# Minibinder mutations against a nonstructural protein

Target, a nonstructural protein: MAHSDAVYVIHDRLINADVFMFMAQHDGIAKGHLHSFCNRCRRTDFALYRVAAFDCVDDVMVPVNAERVYLCDAKPEYLEQEDGNFEA

Starting binder: MSEEERRREEEEERDYEVMKEAMEVVKEFREEYPPGKSGLSAEEKVRILIRRLEDLAEQLSPFMKILLNAYILKKSGASGELIEENKRFLR

Computed backbone of the complex, before any changes:
Amino acid sequence: MAHSDAVYVIHDRLINADVFMFMAQHDGIAKGHLHSFCNRCRRTDFALYRVAAFDCVDDVMVPVNAERVYLCDAKPEYLEQEDGNFEA
Amino acid sequence: MSEEERRREEEEERDYEVMKEAMEVVKEFREEYPPGKSGLSAEEKVRILIRRLEDLAEQLSPFMKILLNAYILKKSGASGELIEENKRFLR
């Protein structure tokens, strides 16, 4: 689990900037965060990157892999459909 | 071991020591301002922590600054949105 326990950023492709940062236990969870983020923003112009994988050593976070790794772009189907407008 | 490897190991050891101290500052802050009881917004907590940690953060490698920044956001109860103070902290 060390490589999946990491820090992630959401990159906004419209402004070419990282706009959100969070920790997650693995990439699958991080993609769920991206999905939720897109629904809060009501757009999908974002990419997900992992920017650090880490371990805790004596209760101190240390990077295991500090490489910025592209994971995926958000997809239009992440949004709830506009015509059905079942946004609760 | 090459000189480059020795420098990298020394930087990693410094990062570890500085990060340990930084995480203790966050722990003490959370005891001073318990979650949900302090009257401070998440944004106010982020700003205070950044101010308290800026000297330590400047001693960290760029990647460790990323870890510390994410930790501050998590422990402050912030939504994860990067504010101007976070962006300056990462420089």

All structures and changes in binding described here are predictions, not measurements.

## Y16→K and L82→A

With Y16→K and L82→A, the design is predicted to bind more weakly than the starting binder, which remains the parent. It cannot be placed reliably on the target. In the parent, Y16 covers target V57, V60 and V62 and hydrogen-bonds to D58, while L82 lies along target D18 to M21. Both mutations remove hydrophobic surface, so either could be responsible.

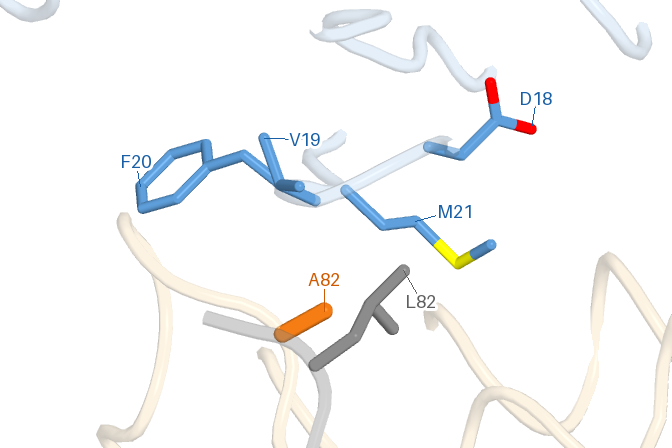
L82→A overlaid on the parent's pose, with the old side chain gray, the new one orange and target D18 to M21 blue. The close-ups each come from a single predicted structure, whose polar contacts are dashed; the discussion ignores those that don't recur across predictions.

## F63→A

Predicted affinity rises with F63→A, and this design becomes the parent. The phenylalanine rests on target A66, whereas the alanine meets target F54 and P63 in a shifted pose. Binder I66 gains target V7 and A52, although binder M23 and L67 lose some packing. Removing the ring probably lets helix 3 settle better against the target's strands.

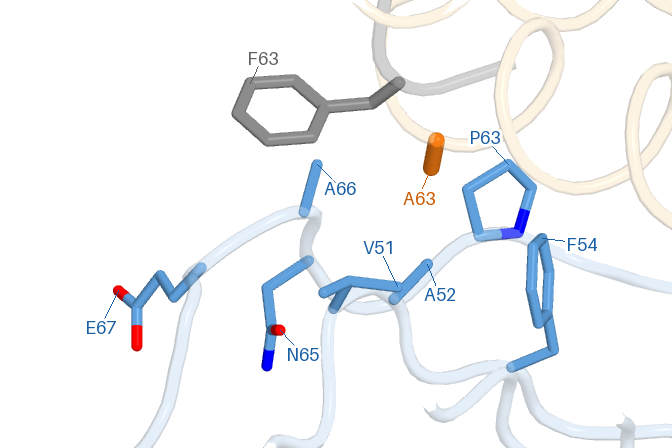
F63→A near target F54, P63 and A66.

## M64→G and L67→V

Together, M64→G and L67→V make the modelled interaction much stronger, and both are kept. In helix 3, M64 lies against target F54 and P63, while glycine only grazes P63. V67 keeps the leucine's contacts with target F54 and M61 and trades target M23 for P63.

In helix 1, D15 gains target P63 and Y16 gains target V60 and V62. Less bulk on helix 3 may let both helices approach, though neither mutation can be credited alone.

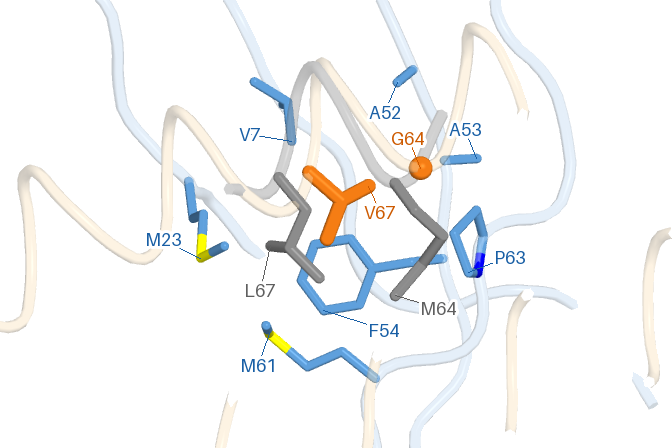
M64→G and L67→V beside target M23, F54, M61 and P63.

## Y16→Q and G80→M

The predicted effect of Y16→Q with G80→M is strongly negative, and no dependable pose emerges. Glutamine offers the target's valines a polar amide in place of an aromatic face. The parent's loop residue G80 makes a backbone hydrogen bond with target M21, possibly in a geometry that suits only glycine. Neither mutation is kept.

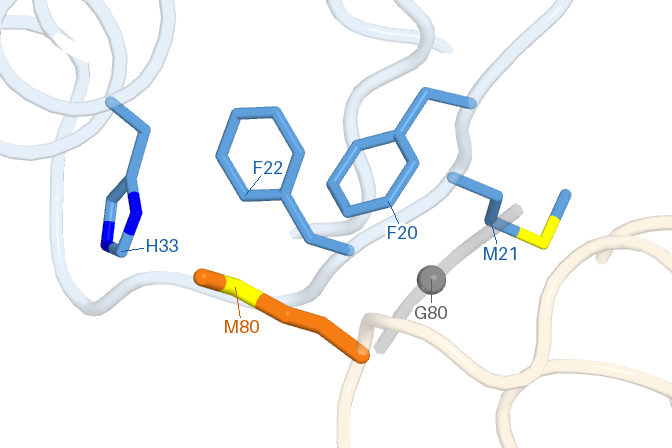
G80→M near target F20, M21, F22 and H33.

## D15→A and Y71→N

Combining D15→A and Y71→N makes predicted affinity fall sharply, so the parent stands. There, D15 in helix 1 touches target P63 and Y71 in helix 3 leans on target M61. The shorter replacements may not reach these partners, but the new pose is too uncertain to tell.

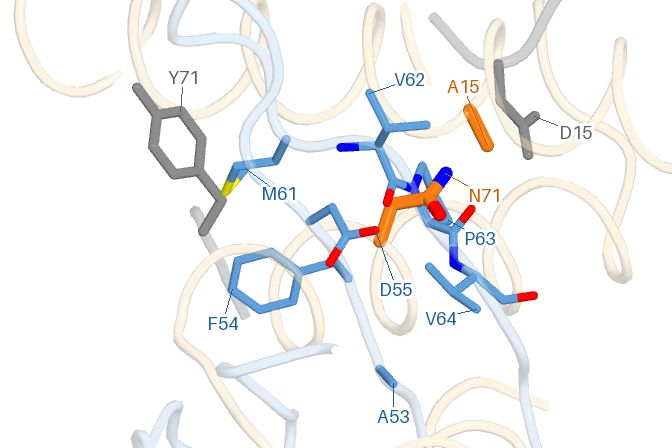
D15→A and Y71→N superimposed on the parent's pose, near target F54, M61 and P63.

## Y16→D and E81→Q

The design carrying Y16→D and E81→Q is predicted to bind much more weakly and is dropped. It has no trustworthy placement. Aspartate would bring a charge to target V57, V60 and V62, where the tyrosine ring shields nonpolar surface from water. That seems costlier than neutralizing loop residue E81, which rests on target F20, but the two are not tested separately.

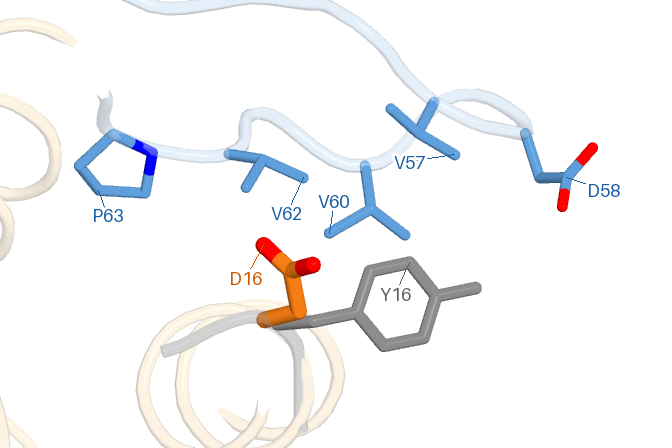
Y16→D overlaid on the parent's pose, facing target V57, D58, V60 and V62.

## A63→L and L90→F

With A63→L and L90→F, the modelled interaction gets much weaker, and both are discarded. The parent's A63 now sits by target N65 and A66, and leucine adds target A52 and P63. In helix 4, F90 packs against target M21, which L90 only brushes. Binder M19, however, loses target P63. The added bulk may prop the binder away from its preferred seat even as it makes new contacts.

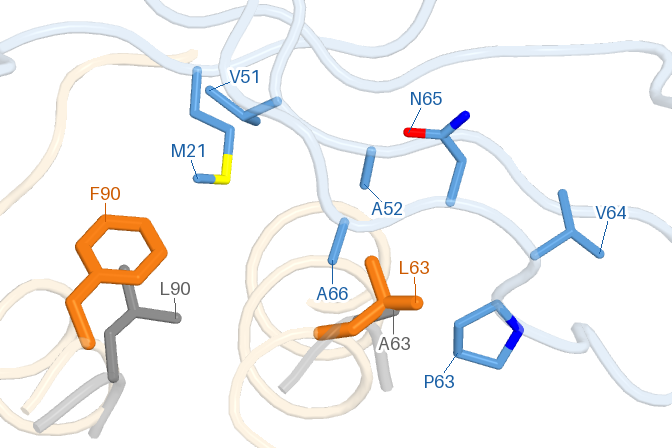
A63→L and L90→F with target M21, A52, P63, N65 and A66.

## A63→R and K87→L

A63→R paired with K87→L has a large negative predicted effect, and the parent is retained. The binding pose is unresolved. Arginine may be too large for the alanine's place beside target N65 and A66. In helix 4, K87 only skims target D18, but leucine removes a positive charge that could attract that aspartate.

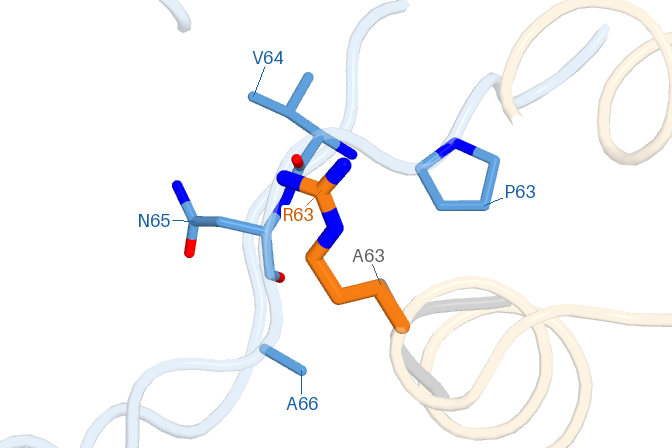
A63→R laid over the parent's pose, beside target P63 to A66.

## R8→P and Y71→K

Predicted affinity falls with R8→P and Y71→K, so neither is kept. Binder position 8 has no lasting target contact before or after, though proline could disturb helix 1. K71 reaches target M61 as the tyrosine does, and binder K74 gains target M23, but binder M19 and M23 both leave target V60. The cost could come from a distorted helix, the missing ring or both.

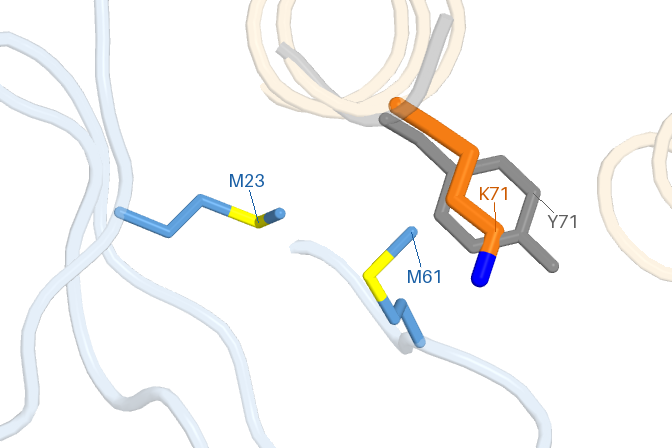
Y71→K next to target M23 and M61.

## E12→R and N69→L

The design with E12→R and N69→L is predicted to bind more tightly and becomes the parent. E12 in helix 1 has no stable partner on the target, whereas arginine forms a salt bridge with target D55 and lies against V62. In helix 3, position 69 still meets target M21, now with a nonpolar side chain suited to methionine. Binder K87 also gains a hydrogen bond to the backbone of target D18. Both mutations plausibly contribute.

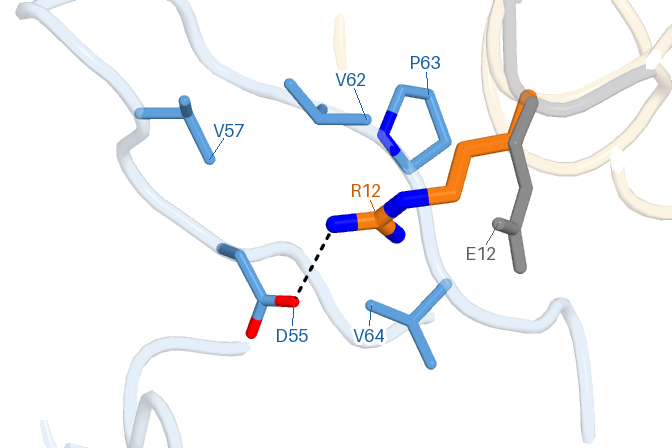
E12→R near target D55, V57 and V62.

## K20→E

K20→E leaves predicted affinity about level, and the parent keeps its lysine. Either residue reaches from helix 1 to target V60. Since reversing the charge matters so little, the contact probably relies on the hydrocarbon stem they share.

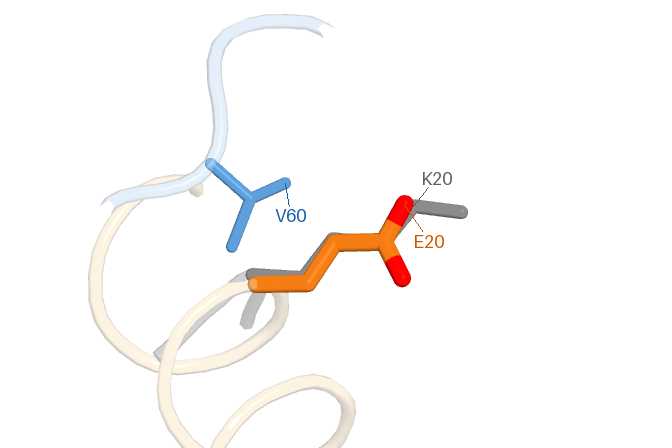
K20→E beside target V60.

## P62→Y and K87→N

The predicted effect of P62→Y with K87→N is roughly neutral, and neither is adopted. Tyrosine settles against target A66, which the proline hardly reaches, while asparagine gives up the lysine's hydrogen bond to target D18. The gain and loss may cancel, or both may be minor.

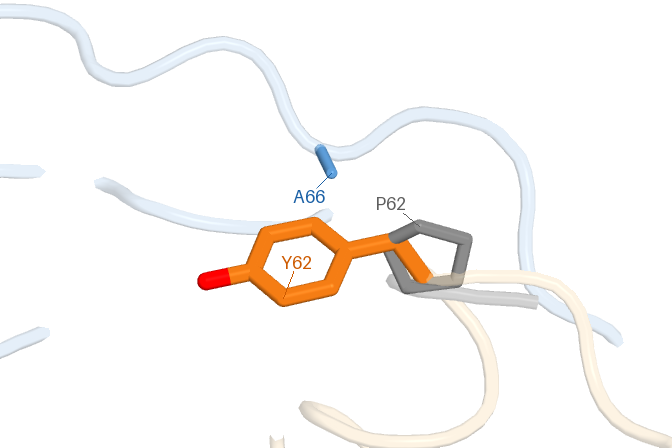
P62→Y beside target A66.

## V67→L and S79→F

With V67→L and S79→F, the modelled interaction is essentially unchanged, so the parent stays. Leucine keeps target F54 and M61 and adds V62 and P63, while loop position 79 only brushes target F20 either way. Binder K74 and K87 gain packing, but R12 loses its salt bridge and M19 leaves target V60 and P63.

That leucine can return at little apparent cost hints that M64→G mattered more in the earlier pair, although the other differences prevent a clean comparison.

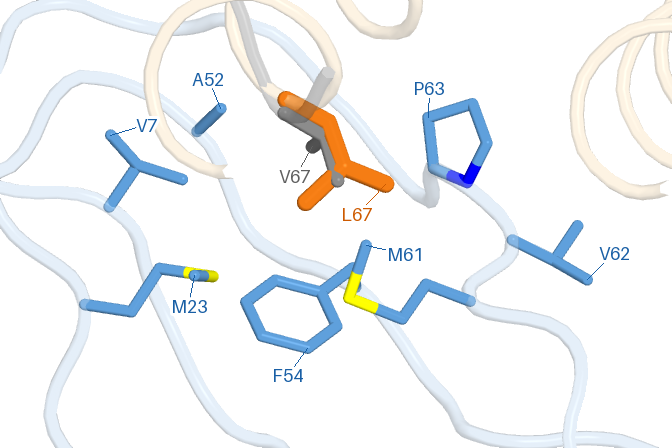
V67→L among target F54, M61, V62 and P63.

## A70→L and L82→V

Predicted affinity falls steeply with A70→L and L82→V, and the design is set aside. A70 in helix 3 nestles against target V7, M21 and M23; leucine also reaches target F22 but may crowd the site. V82 retains target F20 and M21 but loses D18 and V19, including the backbone hydrogen bond to V19. Binder K87 loses its bond to target D18 too, suggesting that the loop is peeling off the strand.

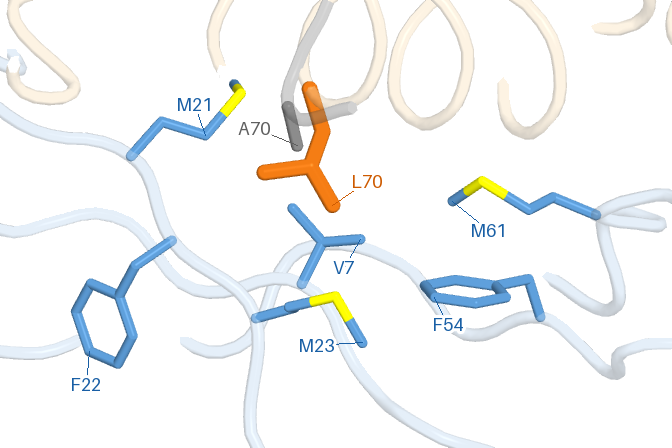
A70→L against target V7, M21, F22 and M23.

## M19→I and G80→W

M19→I and G80→W give a design predicted to bind far more weakly, and it is not carried forward. Its position on the target is uncertain. The parent's flexible M19 stretches from helix 1 across target V60, M61 and P63, which a branched isoleucine may not manage. Tryptophan could separately disrupt the loop's backbone bond to target M21.

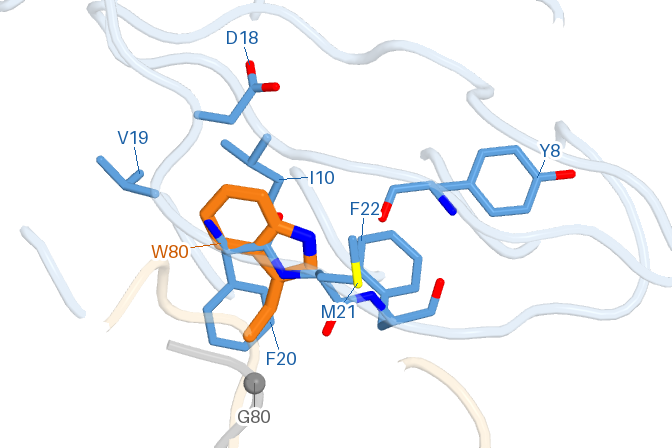
G80→W superimposed on the parent's pose, near target Y8, I10 and D18 to F22.

## I66→G and L82→I

The modelled interaction gets much weaker with I66→G and L82→I, leaving the parent in place. I66 packs against target V7 and A52, whereas glycine only grazes target V7 and M21. I82 preserves the leucine's contacts and backbone bond. Elsewhere, binder M19 loses target P63 and K87 loses its bond to target D18. Glycine is the likelier cause, since it removes packing and may loosen helix 3.

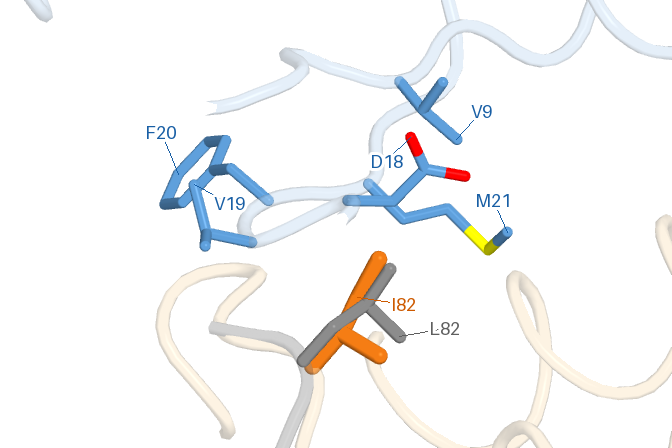
L82→I along target D18 to M21.

## Y16→W and V67→F

For Y16→W with V67→F, the predicted effect is strongly negative, and both are rejected. No reliable pose is found. In the parent, Y16 fits against the target's valines and V67 against target F54 and M61. Both replacements are hydrophobic but larger, so size or shape is the probable problem at one or both sites.

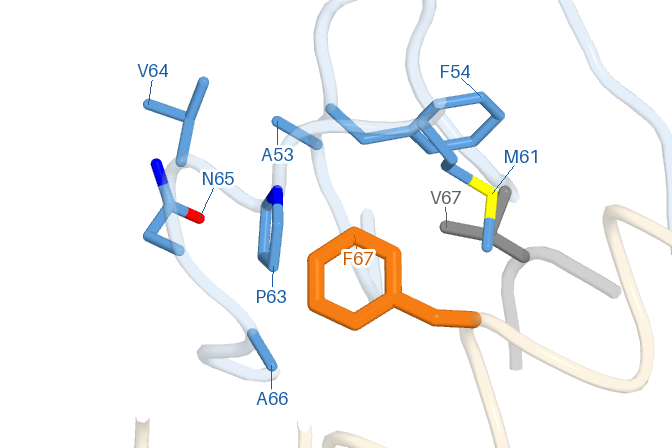
V67→F near target F54, M61 and P63.

## S79→I and G80→Y

With S79→I and G80→Y, predicted affinity falls, and the parent is kept. Neither new residue holds a target contact, so the serine's light touch on target F20 and the glycine's backbone bond to target M21 disappear. Binder L82 also loses target D18 and V19, along with its backbone bond. The bulkier loop apparently cannot pair with the strand.

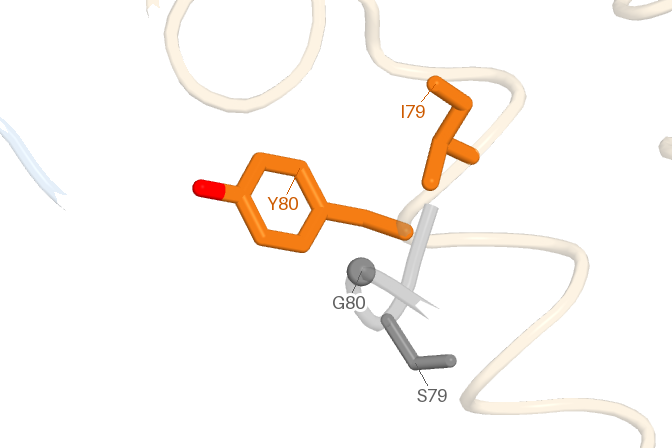
S79→I and G80→Y with the parent laid onto the new pose, and no target residue near enough to draw.

## What the predictions favor

The best design overall carries E12→R, F63→A, M64→G, L67→V and N69→L. It has a confidently modelled interface and is predicted to bind much more tightly than the starting binder.

Its sequence: MSEEERRREEERERDYEVMKEAMEVVKEFREEYPPGKSGLSAEEKVRILIRRLEDLAEQLSPAGKIVLLAYILKKSGASGELIEENKRFLR

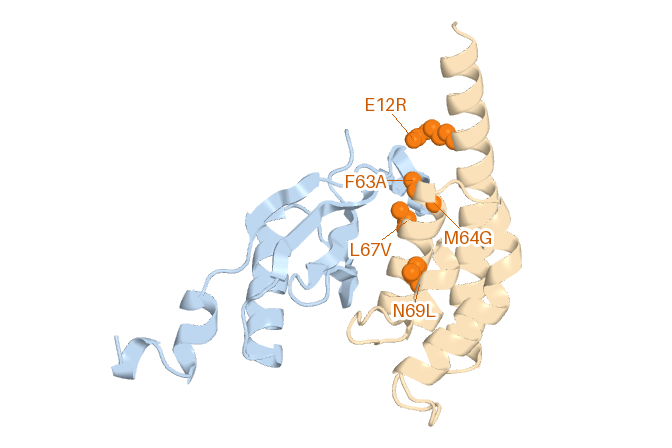
The final complex, with the target pale blue, the binder pale orange and side chains that differ from the start as orange spheres.

The predictions favor close hydrophobic packing across the target's strands. On binder helix 1, Y16 covers target V57, V60 and V62, and M19 spans target V60, M61 and P63. Every design replacing either is predicted to bind more weakly, though always with a second mutation present. Arginine at binder position 12 complements target D55, while position 20 accepts either charge.

On helix 3, the favored pattern is small residues at 63, 64 and 70, with medium aliphatic ones at 66, 67 and 69. Binder I66 meets target V7 and A52, valine or leucine at 67 meets target F54 and M61, and L69 and L73 meet target M21. Binder Y71 adds a ring against target M23 and M61.

In the binder's loop, the predictions favor glycine at 80 and leucine, or possibly isoleucine, at 82, preserving the backbone hydrogen bonds to target M21 and V19. They argue against bulk at binder positions 63, 70 and 80, an aromatic ring at 67, glycine at 66, and charged or amide replacements for Y16 and Y71. Most of these cautions rest on paired mutations, but together they suggest that extra contact is worth little if it unseats the helices or the loop.